# Reading a minibinder's interface with a YCII-related protein

The target is a YCII-related domain-containing protein from Actinomycetes.

Target sequence: MLSPGSLGSATEEERGSLTPEANAEFLRRWAAWVDSVGDSLVDPGAPLHQKIRLTSTGADRFEDTKVAYAIVEAPSQEQVLQMFAAHPHLGLLTGNSIDVLECPAPPA

Starting binder sequence: SDYSREYVGEAIYDVYDENGNLVARVRVRWARYRDDDYYYDLYLQPVYIRIEGNNVWIFLGFVREDSDGRKARYYYAHRFPLNGEYTIDIR

Computed backbone of the complex, before any changes:
Amino acid sequence: MLSPGSLGSATEEERGSLTPEANAEFLRRWAAWVDSVGDSLVDPGAPLHQKIRLTSTGADRFEDTKVAYAIVEAPSQEQVLQMFAAHPHLGLLTGNSIDVLECPAPPA
Amino acid sequence: SDYSREYVGEAIYDVYDENGNLVARVRVRWARYRDDDYYYDLYLQPVYIRIEGNNVWIFLGFVREDSDGRKARYYYAHRFPLNGEYTIDIR
């Protein structure tokens, strides 16, 4: 069974100058978000490093603004949006975003 | 192309409940990365640890600094049953 997933993107995040106190508060809010999503959280996610684009002519390293992912399972994309609306990533730096990608069940 | 990863740092967290009992030990290790024309280092940031029911959560922050002068923040969450010893490898 496939479930909706999401990717977190950061904009010019390192220029926003986060203090150790702000990092600690973010981690506390992220932990609270994980608790609020509960059993719907299939994978709390990981950072996205080592981005490689593979084409018919080869592979090249690339960078973009996507910094992490998470996977949740929910009955609808609307419910996933409601879950992620409270995610602390959106308030960490101006311009941060969460891309929500639905992974439908495979045919048959 | 050639590349390498070498663990360069370690932190050990002993987790105690409100009664002072040791309920988990979590080792965190992190690596540097290097290939021919690109490298990065990871720097551990403050962590947050929470006991929830029969589990311990650890929330980790790292800063990646690369050879292009870019810095980015990365976050990890791990959940383990109580009363165990665990290792988290960040690379």
């Amino acid at each position: 069974m496939l479930s909706p997933g999401s990717l977190g993107s950061a904009t010019e995040e390192e220029r926003g100058s986060l203090t150790p106190e702000a990092n600690a508060e973010f981690l506390r809010r992220w932990a609270a978000w994980v608790d609020s999503v509960g059993d719907s959280l299939v994978d709390p996610g990981a950072p996205l490093h080592q981005k490689i684009r593979l084409t018919s002519t080869g592979a090249d390293r690339f960078e973009d603004t996507k910094v992490a992912y998470a996977i949740v399972e929910a009955p609808s994309q609307e419910q996933v949006l409601q879950m992620f609306a409270a995610h602390p990533h959106l308030g960490l730096l101006t311009g941060n975003s969460i891309d929500v990608l639905e992974c439908p069940a495979p045919p048959a | 192309s050639d590349y390498s990863r070498e663990y360069v740092g370690e932190a050990i967290y002993d987790v105690y409940d409100e009664n002072g009992n040791l309920v988990a030990r979590v080792r965190v290790r992190w690596a540097r990365y290097r290939d021919d024309d690109y490298y990065y280092d990871l720097y551990l940031q403050p962590v947050y640890i929470r006991i929830e029911g029969n589990n311990v959560w650890i929330f980790l922050g790292f800063v990646r600094e690369d050879s292009d002068g870019r810095k980015a923040r990365y976050y990890y969450a791990h959940r383990f049953p109580l009363n165990g010893e665990y290792t988290i490898d960040i690379r």

Every structure here is predicted, and the binding outcomes are computed from those structures, not measured.

## The face against the target's helix

Problem: Trial 1 changes the binder's arginine 5 to methionine and phenylalanine 59 to isoleucine. How does it compare with the start?

Solution: It ranks worse. In the start, binder Phe59 on strand 4 lies against target Leu27, Trp30, Ala31 and Val34, while binder Arg5 only grazes target Gln50. Isoleucine may cover that hydrophobic patch poorly, but the variant has no reliable pose to show it.

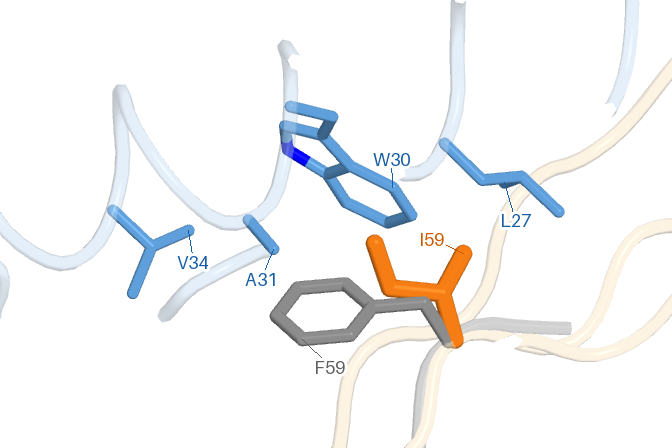
Phenylalanine 59 (gray) to isoleucine (orange), overlaid on the earlier pose, with target Leu27, Trp30, Ala31 and Val34 (blue). Throughout, dashed lines are the polar contacts of just the one model drawn; the discussion ignores those that don't recur across predictions.

Problem: What follows when trial 2 changes binder tryptophan 57 to valine and tyrosine 75 to arginine?

Solution: Predicted affinity falls. Trp57 originally covers target Val34, and Tyr75 on strand 5 hydrogen-bonds to target Asn23 while resting on Phe26, Leu27 and Trp30. The new placement is uncertain; lost bulk and a charge among nonpolar groups are both plausible costs.

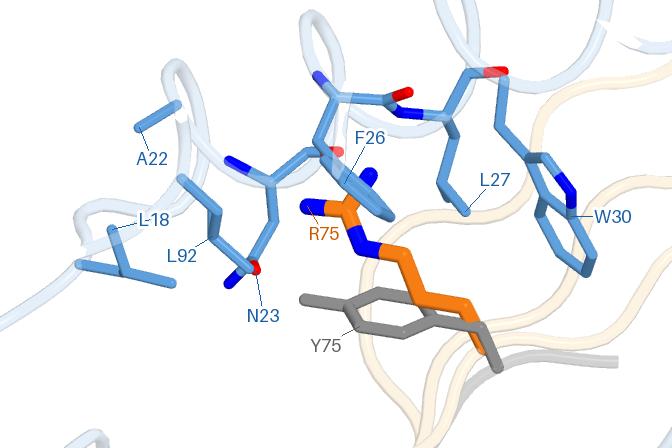
Tyrosine 75 to arginine, overlaid on the earlier pose, near target Asn23, Phe26 and Trp30.

Problem: Trial 3 changes binder tyrosine 75 to isoleucine and tyrosine 76 to leucine. How do these aliphatic replacements fare?

Solution: They are predicted to be harmful, and no dependable complex emerges. Isoleucine cannot supply Tyr75's hydrogen bond, and leucine lacks the ring that Tyr76 sets against target Pro47. Hydrophobicity alone seems insufficient for this pair.

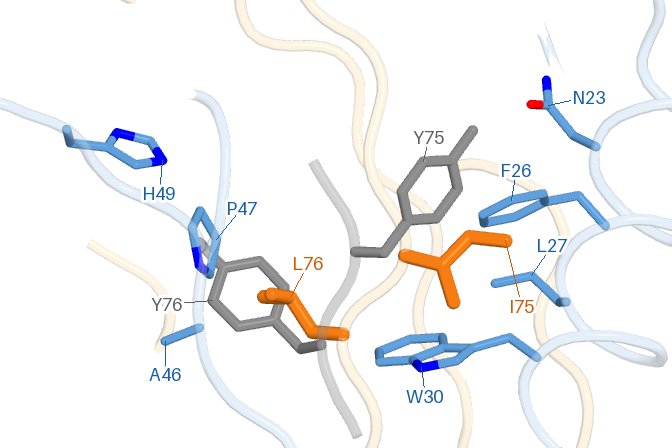
Tyrosine 75 to isoleucine and tyrosine 76 to leucine, overlaid on the earlier pose, near target Asn23, Trp30 and Pro47.

Problem: In trial 4, what comes of changing binder arginine 50 to asparagine and phenylalanine 59 to valine?

Solution: Predicted binding is reduced. Both original side chains touch target Ala31, and both replacements are shorter. They may fall short of the helix, although the variant's pose is too uncertain to tell.

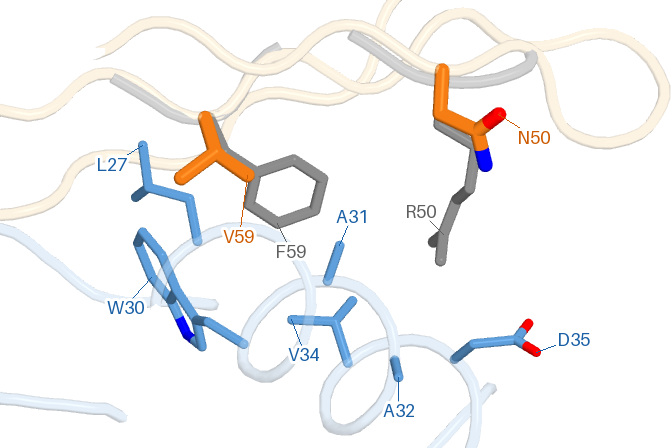
Phenylalanine 59 to valine and arginine 50 to asparagine, overlaid on the earlier pose, near target Trp30, Ala31 and Asp35.

Problem: Trial 5 changes binder glutamine 45 to leucine and arginine 73 to lysine. Where does it rank?

Solution: It ranks worse. Gln45 only brushes target Asn23, while Arg73 leans on target Leu18. Lysine preserves the charge, and without a trustworthy new pose the contacts leave this result unexplained.

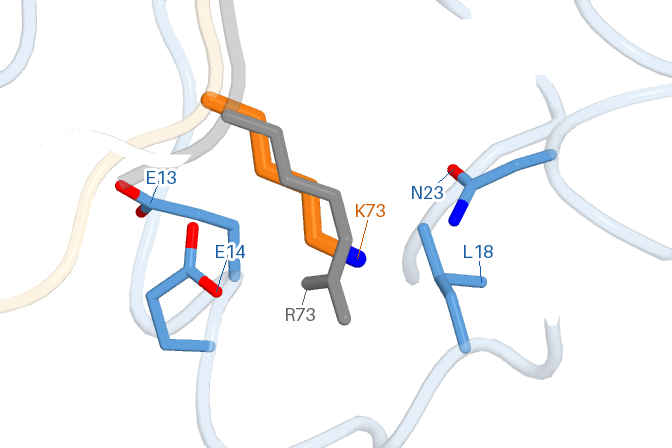
Arginine 73 to lysine, overlaid on the earlier pose, near target Glu13, Glu14 and Leu18.

Problem: What happens when trial 6 changes binder tyrosine 48 to alanine and tyrosine 75 to glutamate?

Solution: The modelled interface deteriorates, and the binder's placement becomes doubtful. Alanine removes the strand 3 ring that meets target Arg28 and Ala31, and glutamate offers a charge to a largely nonpolar patch. Either could be responsible.

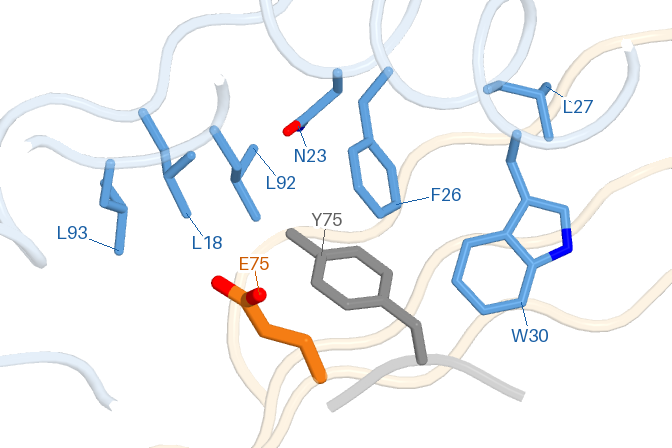
Tyrosine 75 to glutamate, with target Asn23, Phe26, Leu27 and Trp30.

## Beside the target's Pro44 and Gln50

Problem: Trial 7 changes binder arginine 5 to aspartate and tyrosine 33 to arginine. What do the altered charges do?

Solution: Predicted binding is essentially unchanged. Both original residues, on strands 1 and 2, reach target Gln50, though Arg5 only just. Asp5 finds no lasting partner, and Arg33 sits near the like charge of target Arg61. This region appears tolerant.

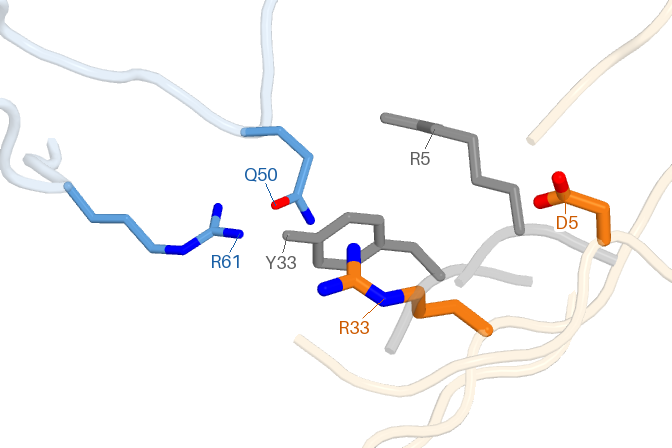
Tyrosine 33 to arginine and arginine 5 to aspartate, with target Gln50 and Arg61.

Problem: How does trial 8 fare, changing binder arginine 5 to leucine and alanine 77 to methionine?

Solution: The pair is predicted to be harmless, and the start remains the running best. Leu5 makes no steady contact. Met77 on strand 5 meets target Trp30 and Pro44 just as alanine does, so its extra length reaches no new partner.

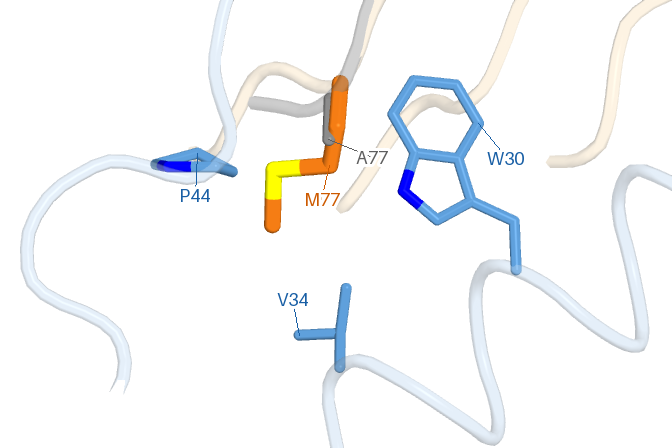
Alanine 77 to methionine, with target Trp30, Val34 and Pro44.

## The two ends of the helix

Problem: Trial 9 changes binder proline 46 to alanine and glycine 61 to alanine. What is the effect?

Solution: Predicted affinity rises sharply, and both replacements enter the running best. Previously, Pro46 only skims target Pro20 and Leu27, and Gly61 hardly reaches that leucine. Now Ala46 sits against target Asn23 and Ala24, and Ala61 against target Asn23 and Leu27. Binder Tyr74 gains a hydrogen bond to target His49 but leaves Val67, and binder Tyr38 leaves target Arg61.

Proline and glycine both tend to destabilize sheets, so the alanines may steady strands 3 and 4 while fitting closely against the helix. Their contributions cannot be separated.

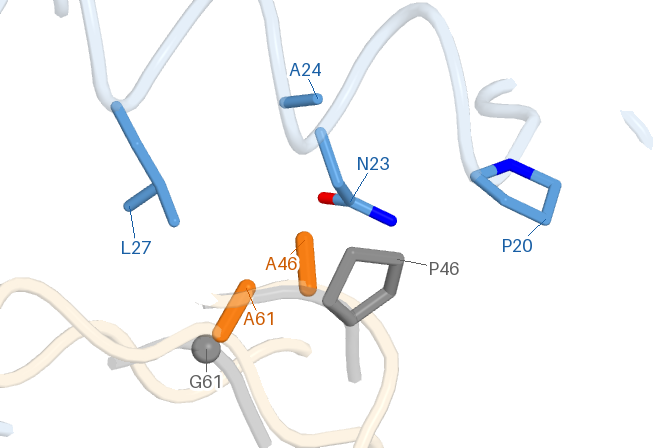
Proline 46 to alanine and glycine 61 to alanine, with target Pro20, Asn23, Ala24 and Leu27.

Problem: Where does trial 10 rank after changing binder arginine 5 to tyrosine and glutamate 52 to lysine?

Solution: It ranks better, and both replacements carry forward. Glu52 on strand 3 holds a negative charge near target Asp35, whereas Lys52 rests against that aspartate. Relief of repulsion is a likely reason, though Tyr5, which grazes target Gln50, may contribute. Binder Arg50 and Tyr75 lose their packing against target Ala31 and Leu27, respectively.

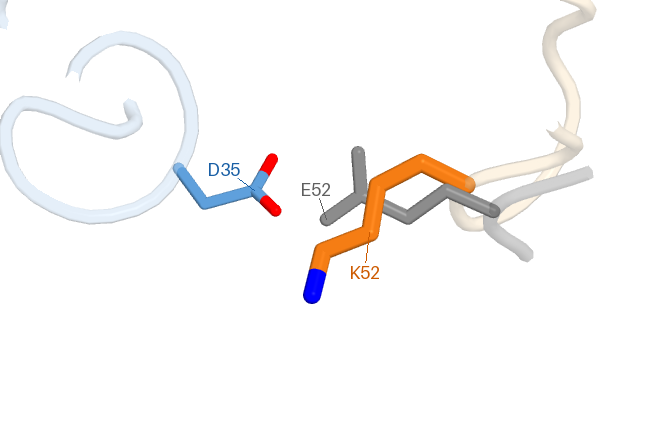
Glutamate 52 to lysine, with target Asp35.

## The Arg15 loop and neighboring surfaces

Problem: Trial 11 changes binder tryptophan 57 to isoleucine and arginine 73 to tyrosine. How does it compare?

Solution: It ranks about the same and is not kept. Ile57 gives up tryptophan's contacts with target Val34 and Pro44. Arg73 touches target Arg15, Gly16 and Leu18 and hydrogen-bonds to the Arg15 backbone; Tyr73 instead lies along target Ser17 and Leu18, bonding to the Leu18 backbone. Binder Arg50 regains target Ala31, and binder Lys52 forms a salt bridge with target Asp35. Gains and losses may cancel.

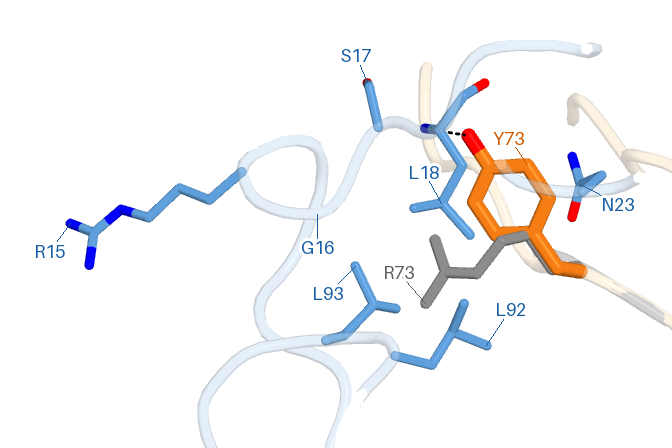
Arginine 73 to tyrosine, with target Arg15, Gly16, Ser17 and Leu18.

Problem: What results when trial 12 changes binder arginine 70 to tyrosine and arginine 73 to tyrosine, both on strand 5?

Solution: The modelled interface improves, making this the running best. Where Arg70 scarcely reaches target Glu13, Tyr70 rests on target Arg15. Tyr73 repeats its contacts from trial 11, now with binder Trp57 retained. The rings may suit this loop, although neither replacement is tested alone.

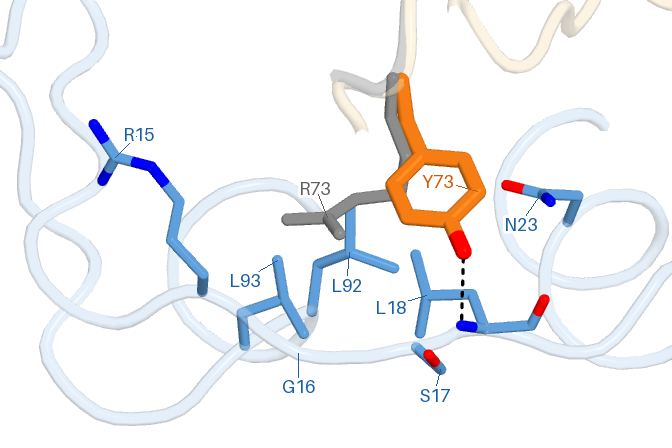
Arginine 73 to tyrosine, with target Arg15, Ser17, Leu18 and Leu92.

Problem: Trial 13 changes binder glutamine 45 to tyrosine and tyrosine 75 to phenylalanine. What happens to predicted affinity?

Solution: It falls steeply, and no convincing pose remains. In the running best, Gln45 on strand 3 touches target Asn23, and Tyr75 hydrogen-bonds to that residue while nestling against target Phe26, Trp30 and Leu92. Phenylalanine keeps the ring but lacks the hydroxyl. The missing bond, crowding by Tyr45, or both could explain the drop.

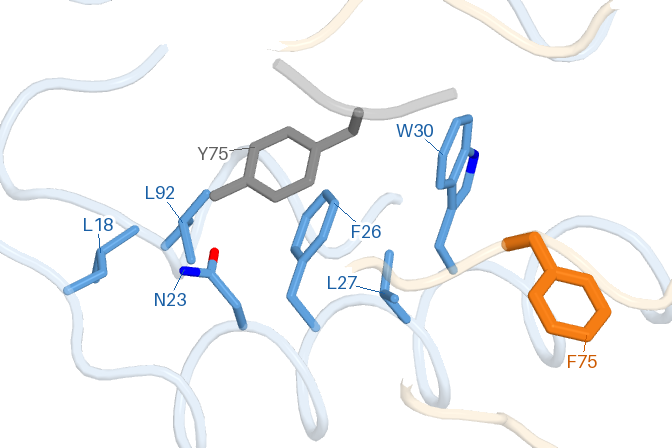
Tyrosine 75 to phenylalanine, overlaid on the earlier pose, near target Asn23, Phe26, Trp30 and Leu92.

Problem: How does trial 14 turn out, changing binder lysine 71 to tyrosine and tyrosine 75 to threonine?

Solution: Predicted binding is greatly reduced. Lys71 only brushes target Ser17, whereas Tyr71 leans on target Arg15 and makes backbone hydrogen bonds with it and Glu12. Thr75 still touches target Phe26 and Trp30 but loses Asn23 and Leu92. Binder Tyr73 picks up target Phe26 and a hydrogen bond to Asn23, while binder Gln45, Ala46 and Ala61 lose helix contacts. The additions apparently cannot make up for the disturbed fit around target Asn23.

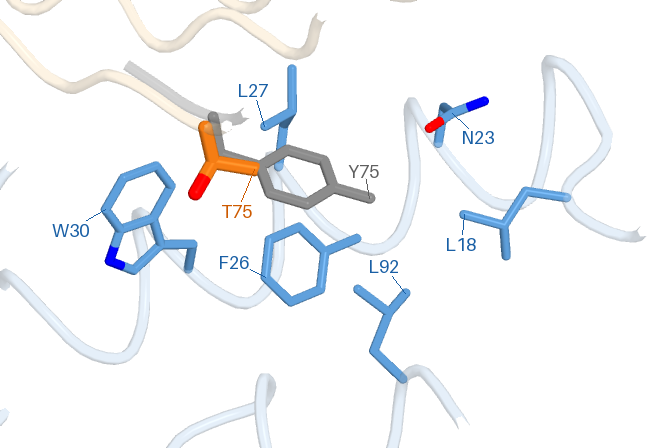
Tyrosine 75 to threonine, with target Asn23, Phe26, Trp30 and Leu92.

Problem: Trial 15 changes binder tyrosine 3 to arginine and tyrosine 70 to glycine. What follows?

Solution: Predicted affinity holds about level, and the running best stays. Position 3, in a loop, has no steady target contact either way. Gly70 loses target Arg15, and binder Tyr73 leaves target Ser17. Meanwhile, binder Lys71 reaches target Gly16, and binder Gln45 meets target Pro20 and trades packing against Asn23 for a hydrogen bond. The ring at position 70 therefore seems dispensable.

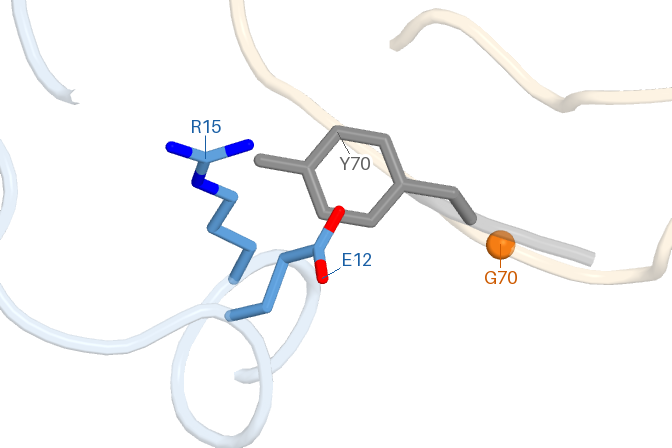
Tyrosine 70 to glycine, with target Glu12 and Arg15.

## Around the target's Asp35 and Pro47

Problem: What does trial 16 yield by changing binder arginine 50 to tryptophan and tyrosine 74 to alanine?

Solution: The pair is predicted to be very harmful. In the running best, Arg50 hydrogen-bonds to the backbone of target Ala31 and forms a salt bridge with Asp35, while Tyr74 covers target Pro47 and His49. Tryptophan removes the charge and alanine the ring. Either loss could matter, and the variant cannot be placed reliably.

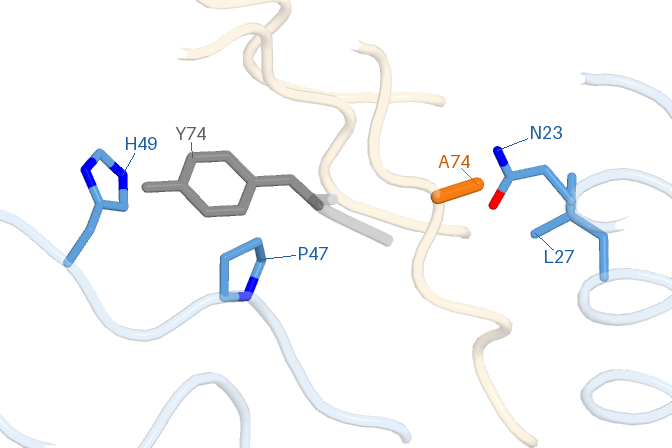
Tyrosine 74 to alanine, overlaid on the earlier pose, near target Pro47 and His49.

## The whole interface

The best design overall comes from trial 12. It has a confidently predicted interface and ranks far better than the start, carrying Tyr5, Ala46, Lys52, Ala61, Tyr70 and Tyr73.

Final binder sequence: SDYSYEYVGEAIYDVYDENGNLVARVRVRWARYRDDDYYYDLYLQAVYIRIKGNNVWIFLAFVREDSDGYKAYYYYAHRFPLNGEYTIDIR

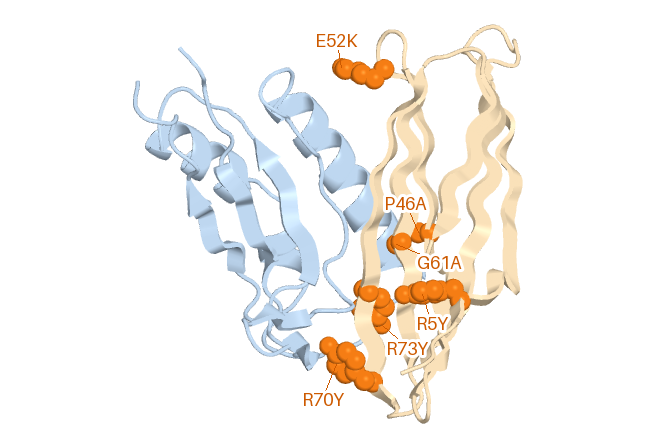
The final complex, with the target pale blue, the binder pale orange and side chains that differ from the start as orange spheres.

The predictions favor a binder sheet that covers the target's helix with aromatic side chains: Tyr48, Trp57, Phe59 and Tyr75. Tyrosine seems especially suited to position 75, offering a ring to target Phe26 and Trp30 and a hydroxyl to Asn23. Every variant replacing it ranks worse, although each also carries another replacement.

They also favor alanines at binder positions 46 and 61, close to the helix, and positive side chains at 50 and 52, near target Asp35. Against the loops, they favor binder Tyr73 beside target Leu18, and binder Tyr74 and Tyr76 on target Pro47. Binder positions 3, 5, 33, 70 and 77 appear more forgiving.

As far as paired replacements can show, the predictions argue against proline at 46 with glycine at 61, a negative charge at 52, smaller branched side chains at 59, losing Arg50 together with Tyr74, and giving up either the ring or the hydroxyl of Tyr75.